Designing a minibinder against a Velvet domain-containing protein

The surface this binder covers is the exposed edge of a beta sheet, together with the sheet face beside it, on a Velvet domain-containing protein from Mortierellaceae. The binder, 65 residues long, lays its first strand along that edge and rests a helix on the face. All structures and affinities here are computed predictions, with no experimental measurement behind them.

Target sequence: MTFESVGGRIIISQAGGVTSPDSRITVRLVDMSRPEAGGITVSRQVILTGPRGRPFPIEFKILFDSQVYNPEKKYALSARIEEMTGDERLQYISAYHHPLPMNGRTLYGINILVQTIC

Starting binder: GKEAFEIDYPIEKATPELIAAAKAFMYKVAEERGFDIEKAKFEEIVSGDRLRLRLSLYDDEEENQ

In silico complex, binder last:
Amino acid sequence: MTFESVGGRIIISQAGGVTSPDSRITVRLVDMSRPEAGGITVSRQVILTGPRGRPFPIEFKILFDSQVYNPEKKYALSARIEEMTGDERLQYISAYHHPLPMNGRTLYGINILVQTIC
Amino acid sequence: GKEAFEIDYPIEKATPELIAAAKAFMYKVAEERGFDIEKAKFEEIVSGDRLRLRLSLYDDEEENQ
């Protein structure tokens, strides 16, 4: 069995940005073979921002099992930041289609740009 | 804050050997990232026909001194 990772930073366009407090950051690696169902989550990382929030850039590392990697499929990374209280309001979202390398090896230095939700 | 790594599998593929290997990898990465693995919690969460392996992690800021 071989495990690999995809790593990088969640960024915003504005300098000095900080997430809302008490929020959940979720970065997902998604198998896009069934896009009508929103894809199949292969792995994810969850980061809680705590009472002061978390300043950008936010480092992420997603772990995956390279034995389940299929080079003929499309995979995507996405990031979401949602408040954990009340209505779980979505604050930031990205949709980013990032193909893995041919052999499913570790990828570094990926930037996921997120945007606020109006 | 608290973090977690998660890896999902179809539940029919979740052998004890696979779970042990995934757990070992998750702990290794957590340690390399500087988390206190003595406070980490590993969970197997069944949701429908999928198994989610979760390693929950705590910040070094909490208390170590």

At the start, the backbone of binder Lys2, Ala4, Glu6 and Asp8 pairs with target Leu48, Val46, Arg44 and Val42, respectively. The helix covers target Met1, Phe3, Lys61 and Leu63. Each variant makes its swaps on the current lead, initially this starting design, and is compared with it.

Q: What happens with E17A, F25M, R33H and R52L?

A: Predicted affinity is far lower. Binder Phe25 lies against target Phe3 and Leu63, whereas Met25 reaches only Phe3. His33 gains a hydrogen bond to target Lys61, Leu52 removes a positive charge near target Arg44, and Ala17 gives up a marginal contact. Losing the ring may outweigh the gains, though no swap is isolated.

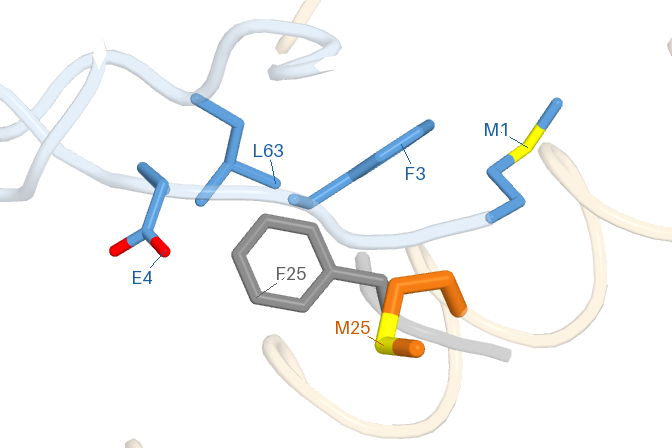
F25M near target Met1, Phe3, Glu4 and Leu63, with the old side chain gray, the new one orange and target residues blue. Dashes in these pictures mark polar contacts in a single prediction; the text counts only contacts that most of the models share.

Q: How do K2A and E6P fare?

A: They give a much lower predicted affinity, and no reliable bound structure emerges. Originally, binder Lys2 pairs with target Leu48, while Glu6 forms backbone and salt-bridge links to target Arg44. Proline lacks both an amide hydrogen and a charge, so it plausibly disrupts the strand pairing.

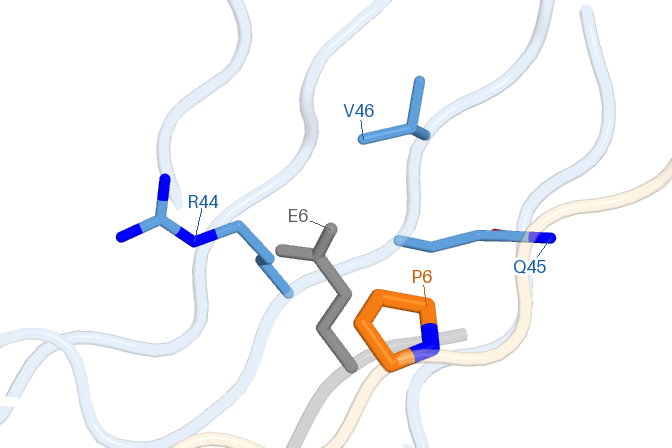
E6P beside target Arg44, Gln45 and Val46.

Q: What about D8K with E17D?

A: Predicted affinity is lower. Binder Lys8 keeps the pairing with target Val42 and bonds to the backbone of Thr41, but forfeits Asp8's salt bridge to Arg44. A positive charge may be unwelcome near that arginine. Binder residue 17 only grazes target Met1, before and after.

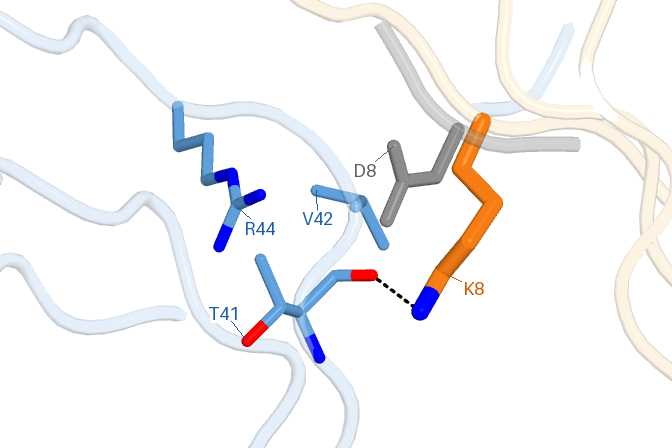
D8K with target Thr41, Val42 and Arg44.

Q: Where do F5W, E6Q, I7V and R50E take the design?

A: To a far lower predicted affinity. Binder Trp5 adds a hydrogen bond to the backbone of target Lys61, but neutral Gln6 cannot form the salt bridge with target Arg44. The shorter Val7 loses Ile7's snug fit against target Phe3 and Leu63, and Glu50 drops the bond to target Thr41. Any of these losses could contribute.

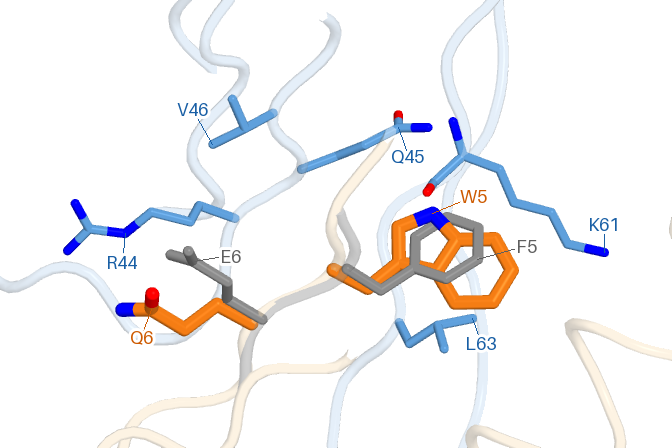
F5W and E6Q among target Arg44, Gln45, Val46, Lys61 and Leu63.

Q: And A4V, E6M, D8E and V29Y?

A: Predicted affinity is much lower, with a placement too uncertain to read contacts from. Binder Met6 cannot replace Glu6's charge pairing with target Arg44. The other swaps enlarge binder residues that sit against target Val46, Val42 and Leu63, so crowding is also possible.

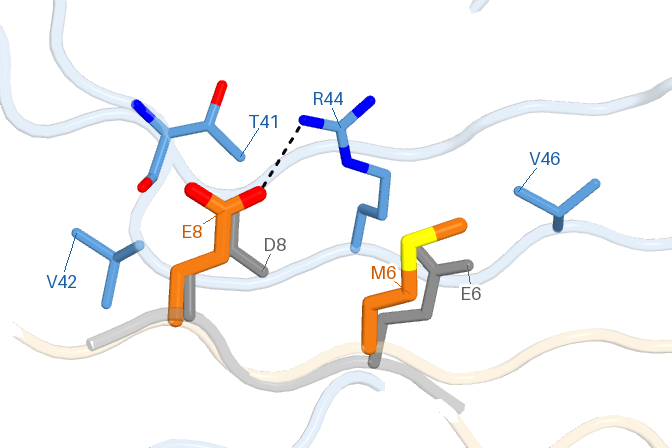
E6M and D8E near target Thr41, Val42, Arg44 and Val46.

Q: What do G1W and I7Y do?

A: Predicted affinity comes out lower. Binder Trp1 covers target Val46 and Leu48, which glycine can hardly do. Tyr7 keeps Ile7's partners, adds target Ser43 and Phe64, and bonds to the backbone of Leu63. Binder Leu18 leaves target Met1, but otherwise these richer contacts do not explain the decline.

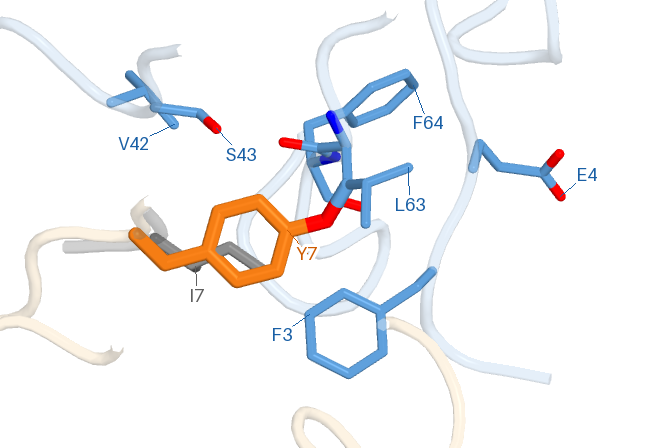
I7Y amid target Phe3, Glu4, Val42, Ser43, Leu63 and Phe64.

Q: How does the binder respond to E3W and Y9F?

A: Its predicted affinity is far lower, and the modelled docking is unreliable. In the current lead, binder Glu3 hydrogen-bonds to target Gln45 and Tyr9 to target Asp65. The swaps remove the groups that make those bonds, which may loosen both ends of the strand.

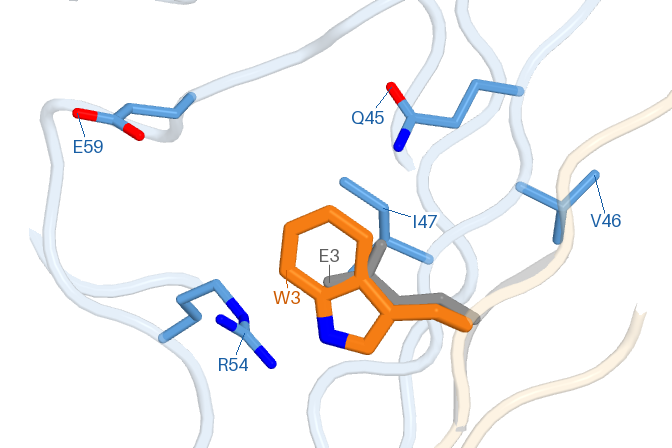
E3W with target Gln45, Val46, Ile47, Arg54 and Glu59.

Q: What follows from L18V and F25Y?

A: Predicted affinity is higher, and this variant becomes the current lead. Binder Tyr25 keeps the ring against target Phe3 and Leu63 and adds a hydrogen bond to the backbone of Glu4. Val18 touches target Met1 more lightly than leucine does. The new hydroxyl is the likelier benefit, though it is not tested alone.

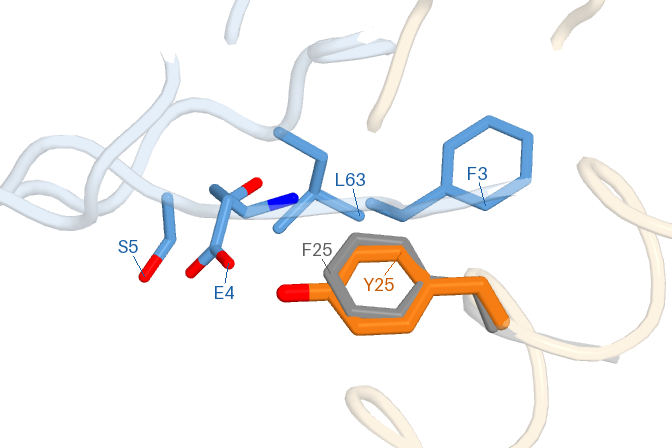
F25Y beside target Phe3, Glu4, Ser5 and Leu63.

Q: What is the effect of D8I and R33M?

A: The pair gives a higher predicted affinity and is carried forward. In the lead being modified, binder Asp8 no longer bridges to target Arg44 and only pairs with Val42. Ile8, a branched residue suited to strands, keeps that pairing and nestles against target Thr41 and Val42. Met33 settles on target Lys61, which the like-charged Arg33 scarcely reaches. Better nonpolar packing may outweigh the bond that binder Arg50 loses to target Thr41.

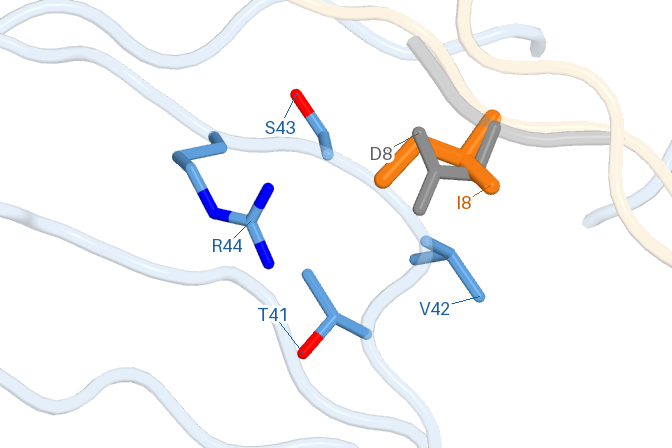
D8I along target Thr41, Val42, Ser43 and Arg44.

Q: How about G1M, F5Y, K13D and N64P?

A: Predicted affinity is higher, so all four enter the current lead. Binder Met1 rests on target Leu48, which glycine only brushes. Tyr5 keeps the ring's contacts and hydrogen-bonds to target Gln45, while binder Glu3 loses its bond to that residue. Binder loop positions 13 and 64 make no lasting contact before or after.

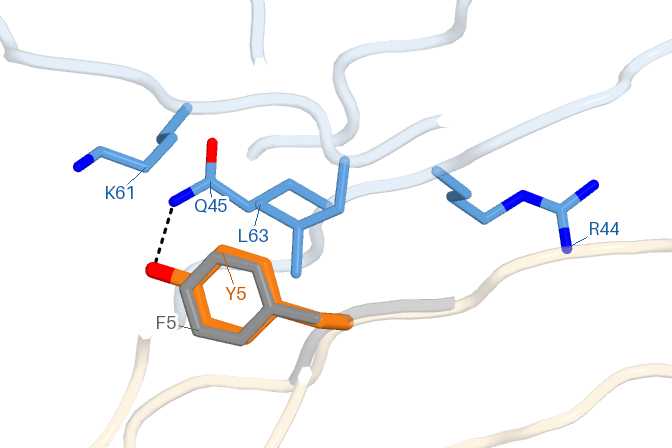
F5Y near target Arg44, Gln45, Lys61 and Leu63.

Q: What comes of Y5F with E32Q?

A: Predicted affinity is about the same, and the lead stays. Binder Phe5 still lies on target Gln45, Lys61 and Leu63, and Glu3 takes back the hydrogen bond to Gln45. Binder residue 32 stays out of contact. The hydroxyl at position 5 therefore seems dispensable, and probably does not account for the preceding gain by itself.

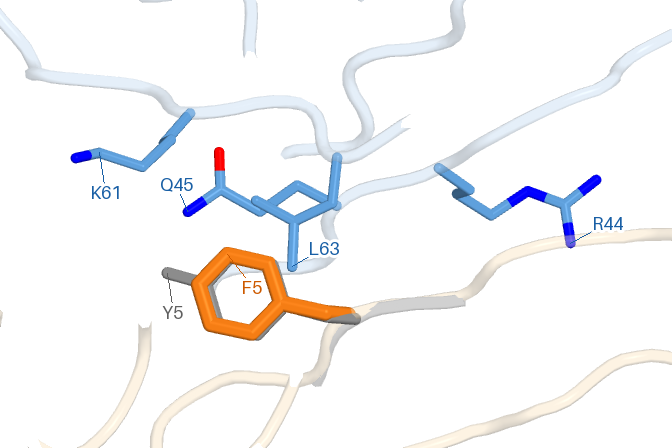
Y5F near target Arg44, Gln45, Lys61 and Leu63.

Q: What if the swaps are I7V and V18I?

A: Then predicted affinity is lower. Binder Val7 holds target Leu63 but falls short of Phe3, and Tyr5 slips off target Lys61. Binder residue 18 meets target Met1 in either form. Isoleucine's extra carbon at position 7 probably helps fill the hydrophobic patch.

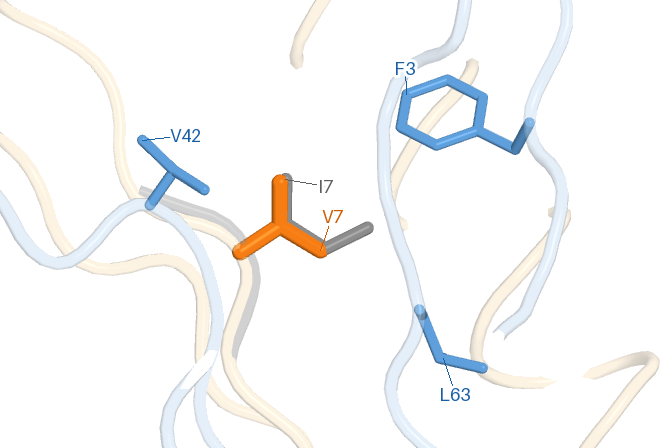
I7V with target Phe3, Val42 and Leu63.

Q: How do E3A, E6Q, I8A and A21D turn out?

A: Far lower in predicted affinity. Along the binder strand, Ala3 loses target Ile47, Gln6 loses the salt bridge to target Arg44, and Ala8 loses the packing on target Thr41 and Val42. Asp21 leaves target Met1 and sets a charge against Phe3. Backbone pairing survives, which suggests it is not enough by itself.

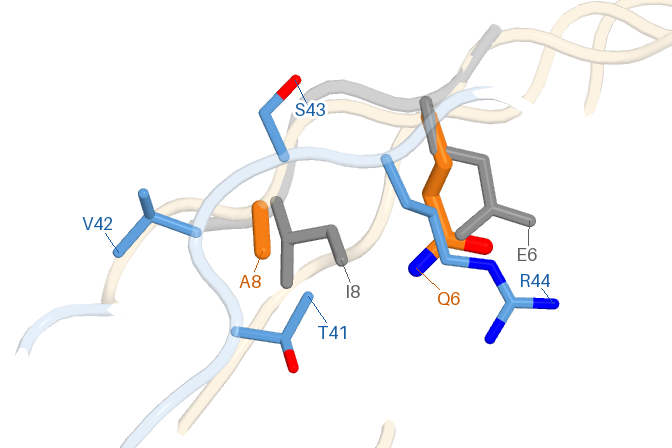
E6Q and I8A along target Thr41, Val42, Ser43 and Arg44.

Q: And K2Y together with A21E?

A: The result is a lower predicted affinity. Binder Tyr2 keeps the backbone pairing with target Leu48 and adds side-chain contact. Glu21 touches target Met1 and Phe3 just as alanine does, so no lost contact explains the outcome. Placing a carboxylate against those nonpolar residues may be costly.

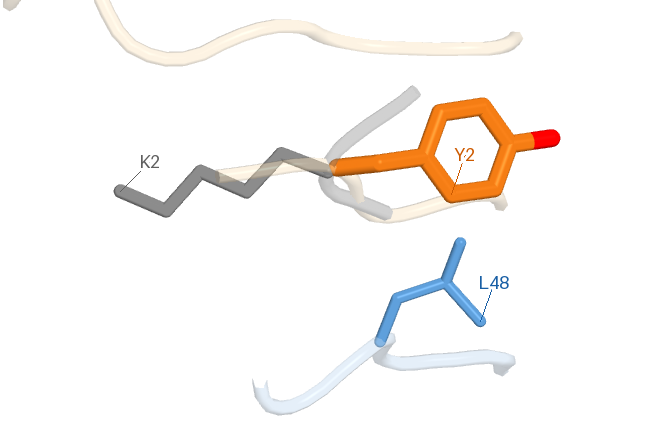
K2Y next to target Leu48.

Q: What do K2L and E17M bring?

A: Essentially no change in predicted affinity, and neither is kept. Binder Leu2 pairs with target Leu48 through its backbone, as lysine does, and Met17 loses only a faint contact with target Met1. Neither side chain appears to contribute much.

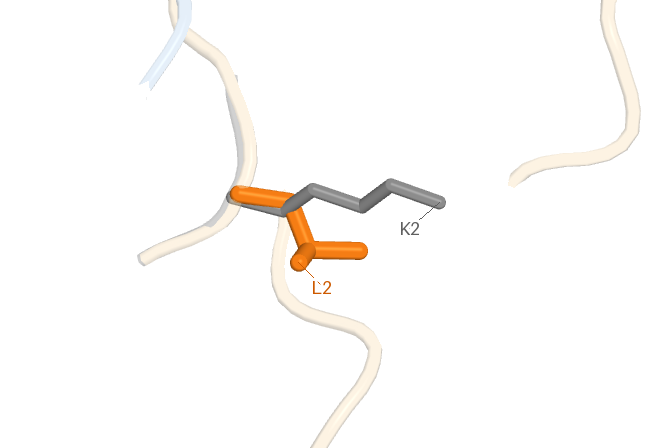
K2L, with no target residue close enough to be drawn.

Q: What happens under M1P, Y5F, Y9F and D59E?

A: Predicted affinity is lower. Binder Pro1 largely lets go of target Leu48, and Phe9 trades the hydrogen bond to target Asp65 for contact with Phe3. Binder Tyr25 gains bonding to target Ser5, and residue 59 stays clear of the target. Since Y5F is tolerated earlier, suspicion falls on positions 1 and 9.

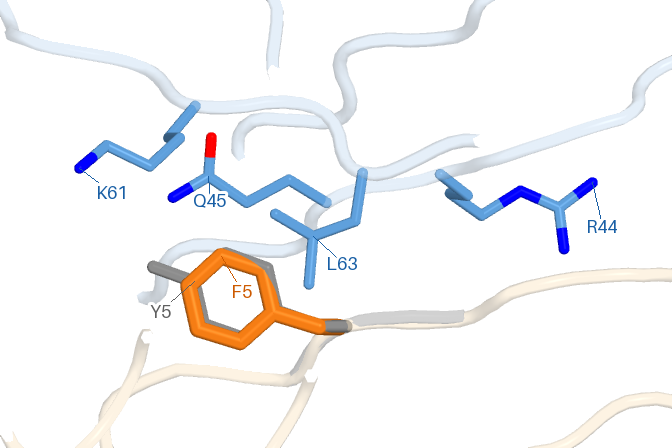
Y5F with target Arg44, Gln45, Lys61 and Leu63.

Q: Where do A4G, Y5F, I8E and Y9F leave the binder?

A: With a much lower predicted affinity. Binder Gly4 still pairs with target Val46, though glycine tends to destabilize strands. Glu8 loses the packing on target Thr41 and Val42, Phe9 loses target Asp65, and both Phe5 and Met33 leave target Lys61. Binder Tyr25 also exchanges its bond to target Glu4 for one to Ser5. The cost is probably shared.

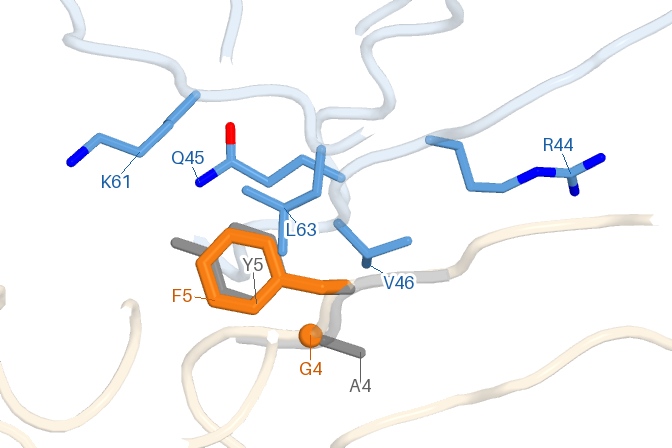
Y5F and A4G near target Arg44, Gln45, Val46, Lys61 and Leu63.

Q: What results from E17D and A21P?

A: Predicted affinity is roughly unchanged, and the lead stands. Binder Pro21 keeps target Phe3 but loses Met1, Asp17 gives up a glancing contact, and Met26 leaves target Leu63. An uncharged proline is tolerated where variants with acidic residues do poorly, consistent with position 21 preferring a nonpolar side chain.

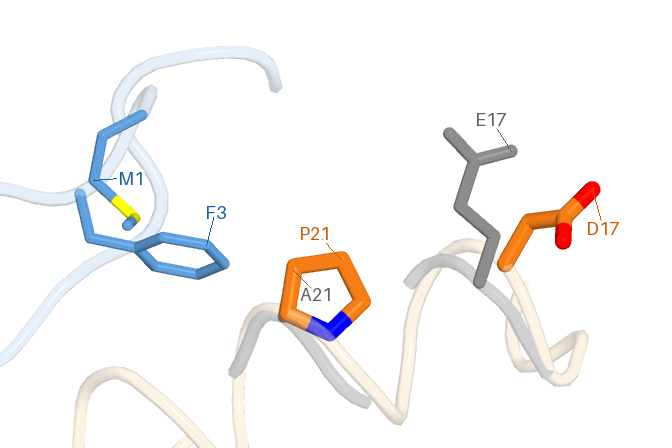
A21P and E17D near target Met1 and Phe3.

The best design overall carries G1M, F5Y, D8I, K13D, L18V, F25Y, R33M and N64P. Its predicted affinity is far higher than the starting design's, and its interface is modelled with confidence.

Final binder: MKEAYEIIYPIEDATPEVIAAAKAYMYKVAEEMGFDIEKAKFEEIVSGDRLRLRLSLYDDEEEPQ

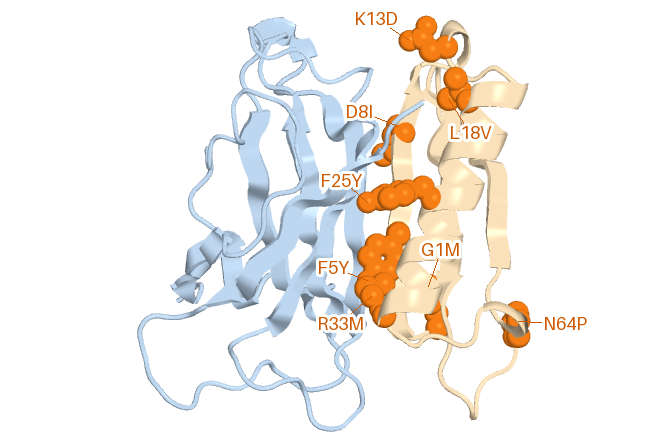
The whole final complex, with the target pale blue, the binder pale orange and side chains that differ from the start as orange spheres.

For this target, the predictions favor an unbroken binder strand paired along target Val42 to Leu48. On that strand they favor phenylalanine or tyrosine at position 5, glutamate at 6 facing target Arg44, isoleucine at 7 against target Phe3 and Leu63, isoleucine at 8 against target Thr41 and Val42, and tyrosine at 9 bonding to target Asp65. On the helix they favor a small nonpolar residue at 21 and tyrosine at 25, reaching the backbone of target Glu4. Methionines at binder positions 1 and 33 suit target Leu48 and Lys61, while the side chains at 2 and 17 appear adaptable.

Because the swaps come in groups, each preference is an inference. The predictions argue against proline or glycine within the pairing strand, removing the charge at binder position 6 or the hydroxyl at 9, shrinking or greatly enlarging residue 7, and placing charged side chains at 8 or 21.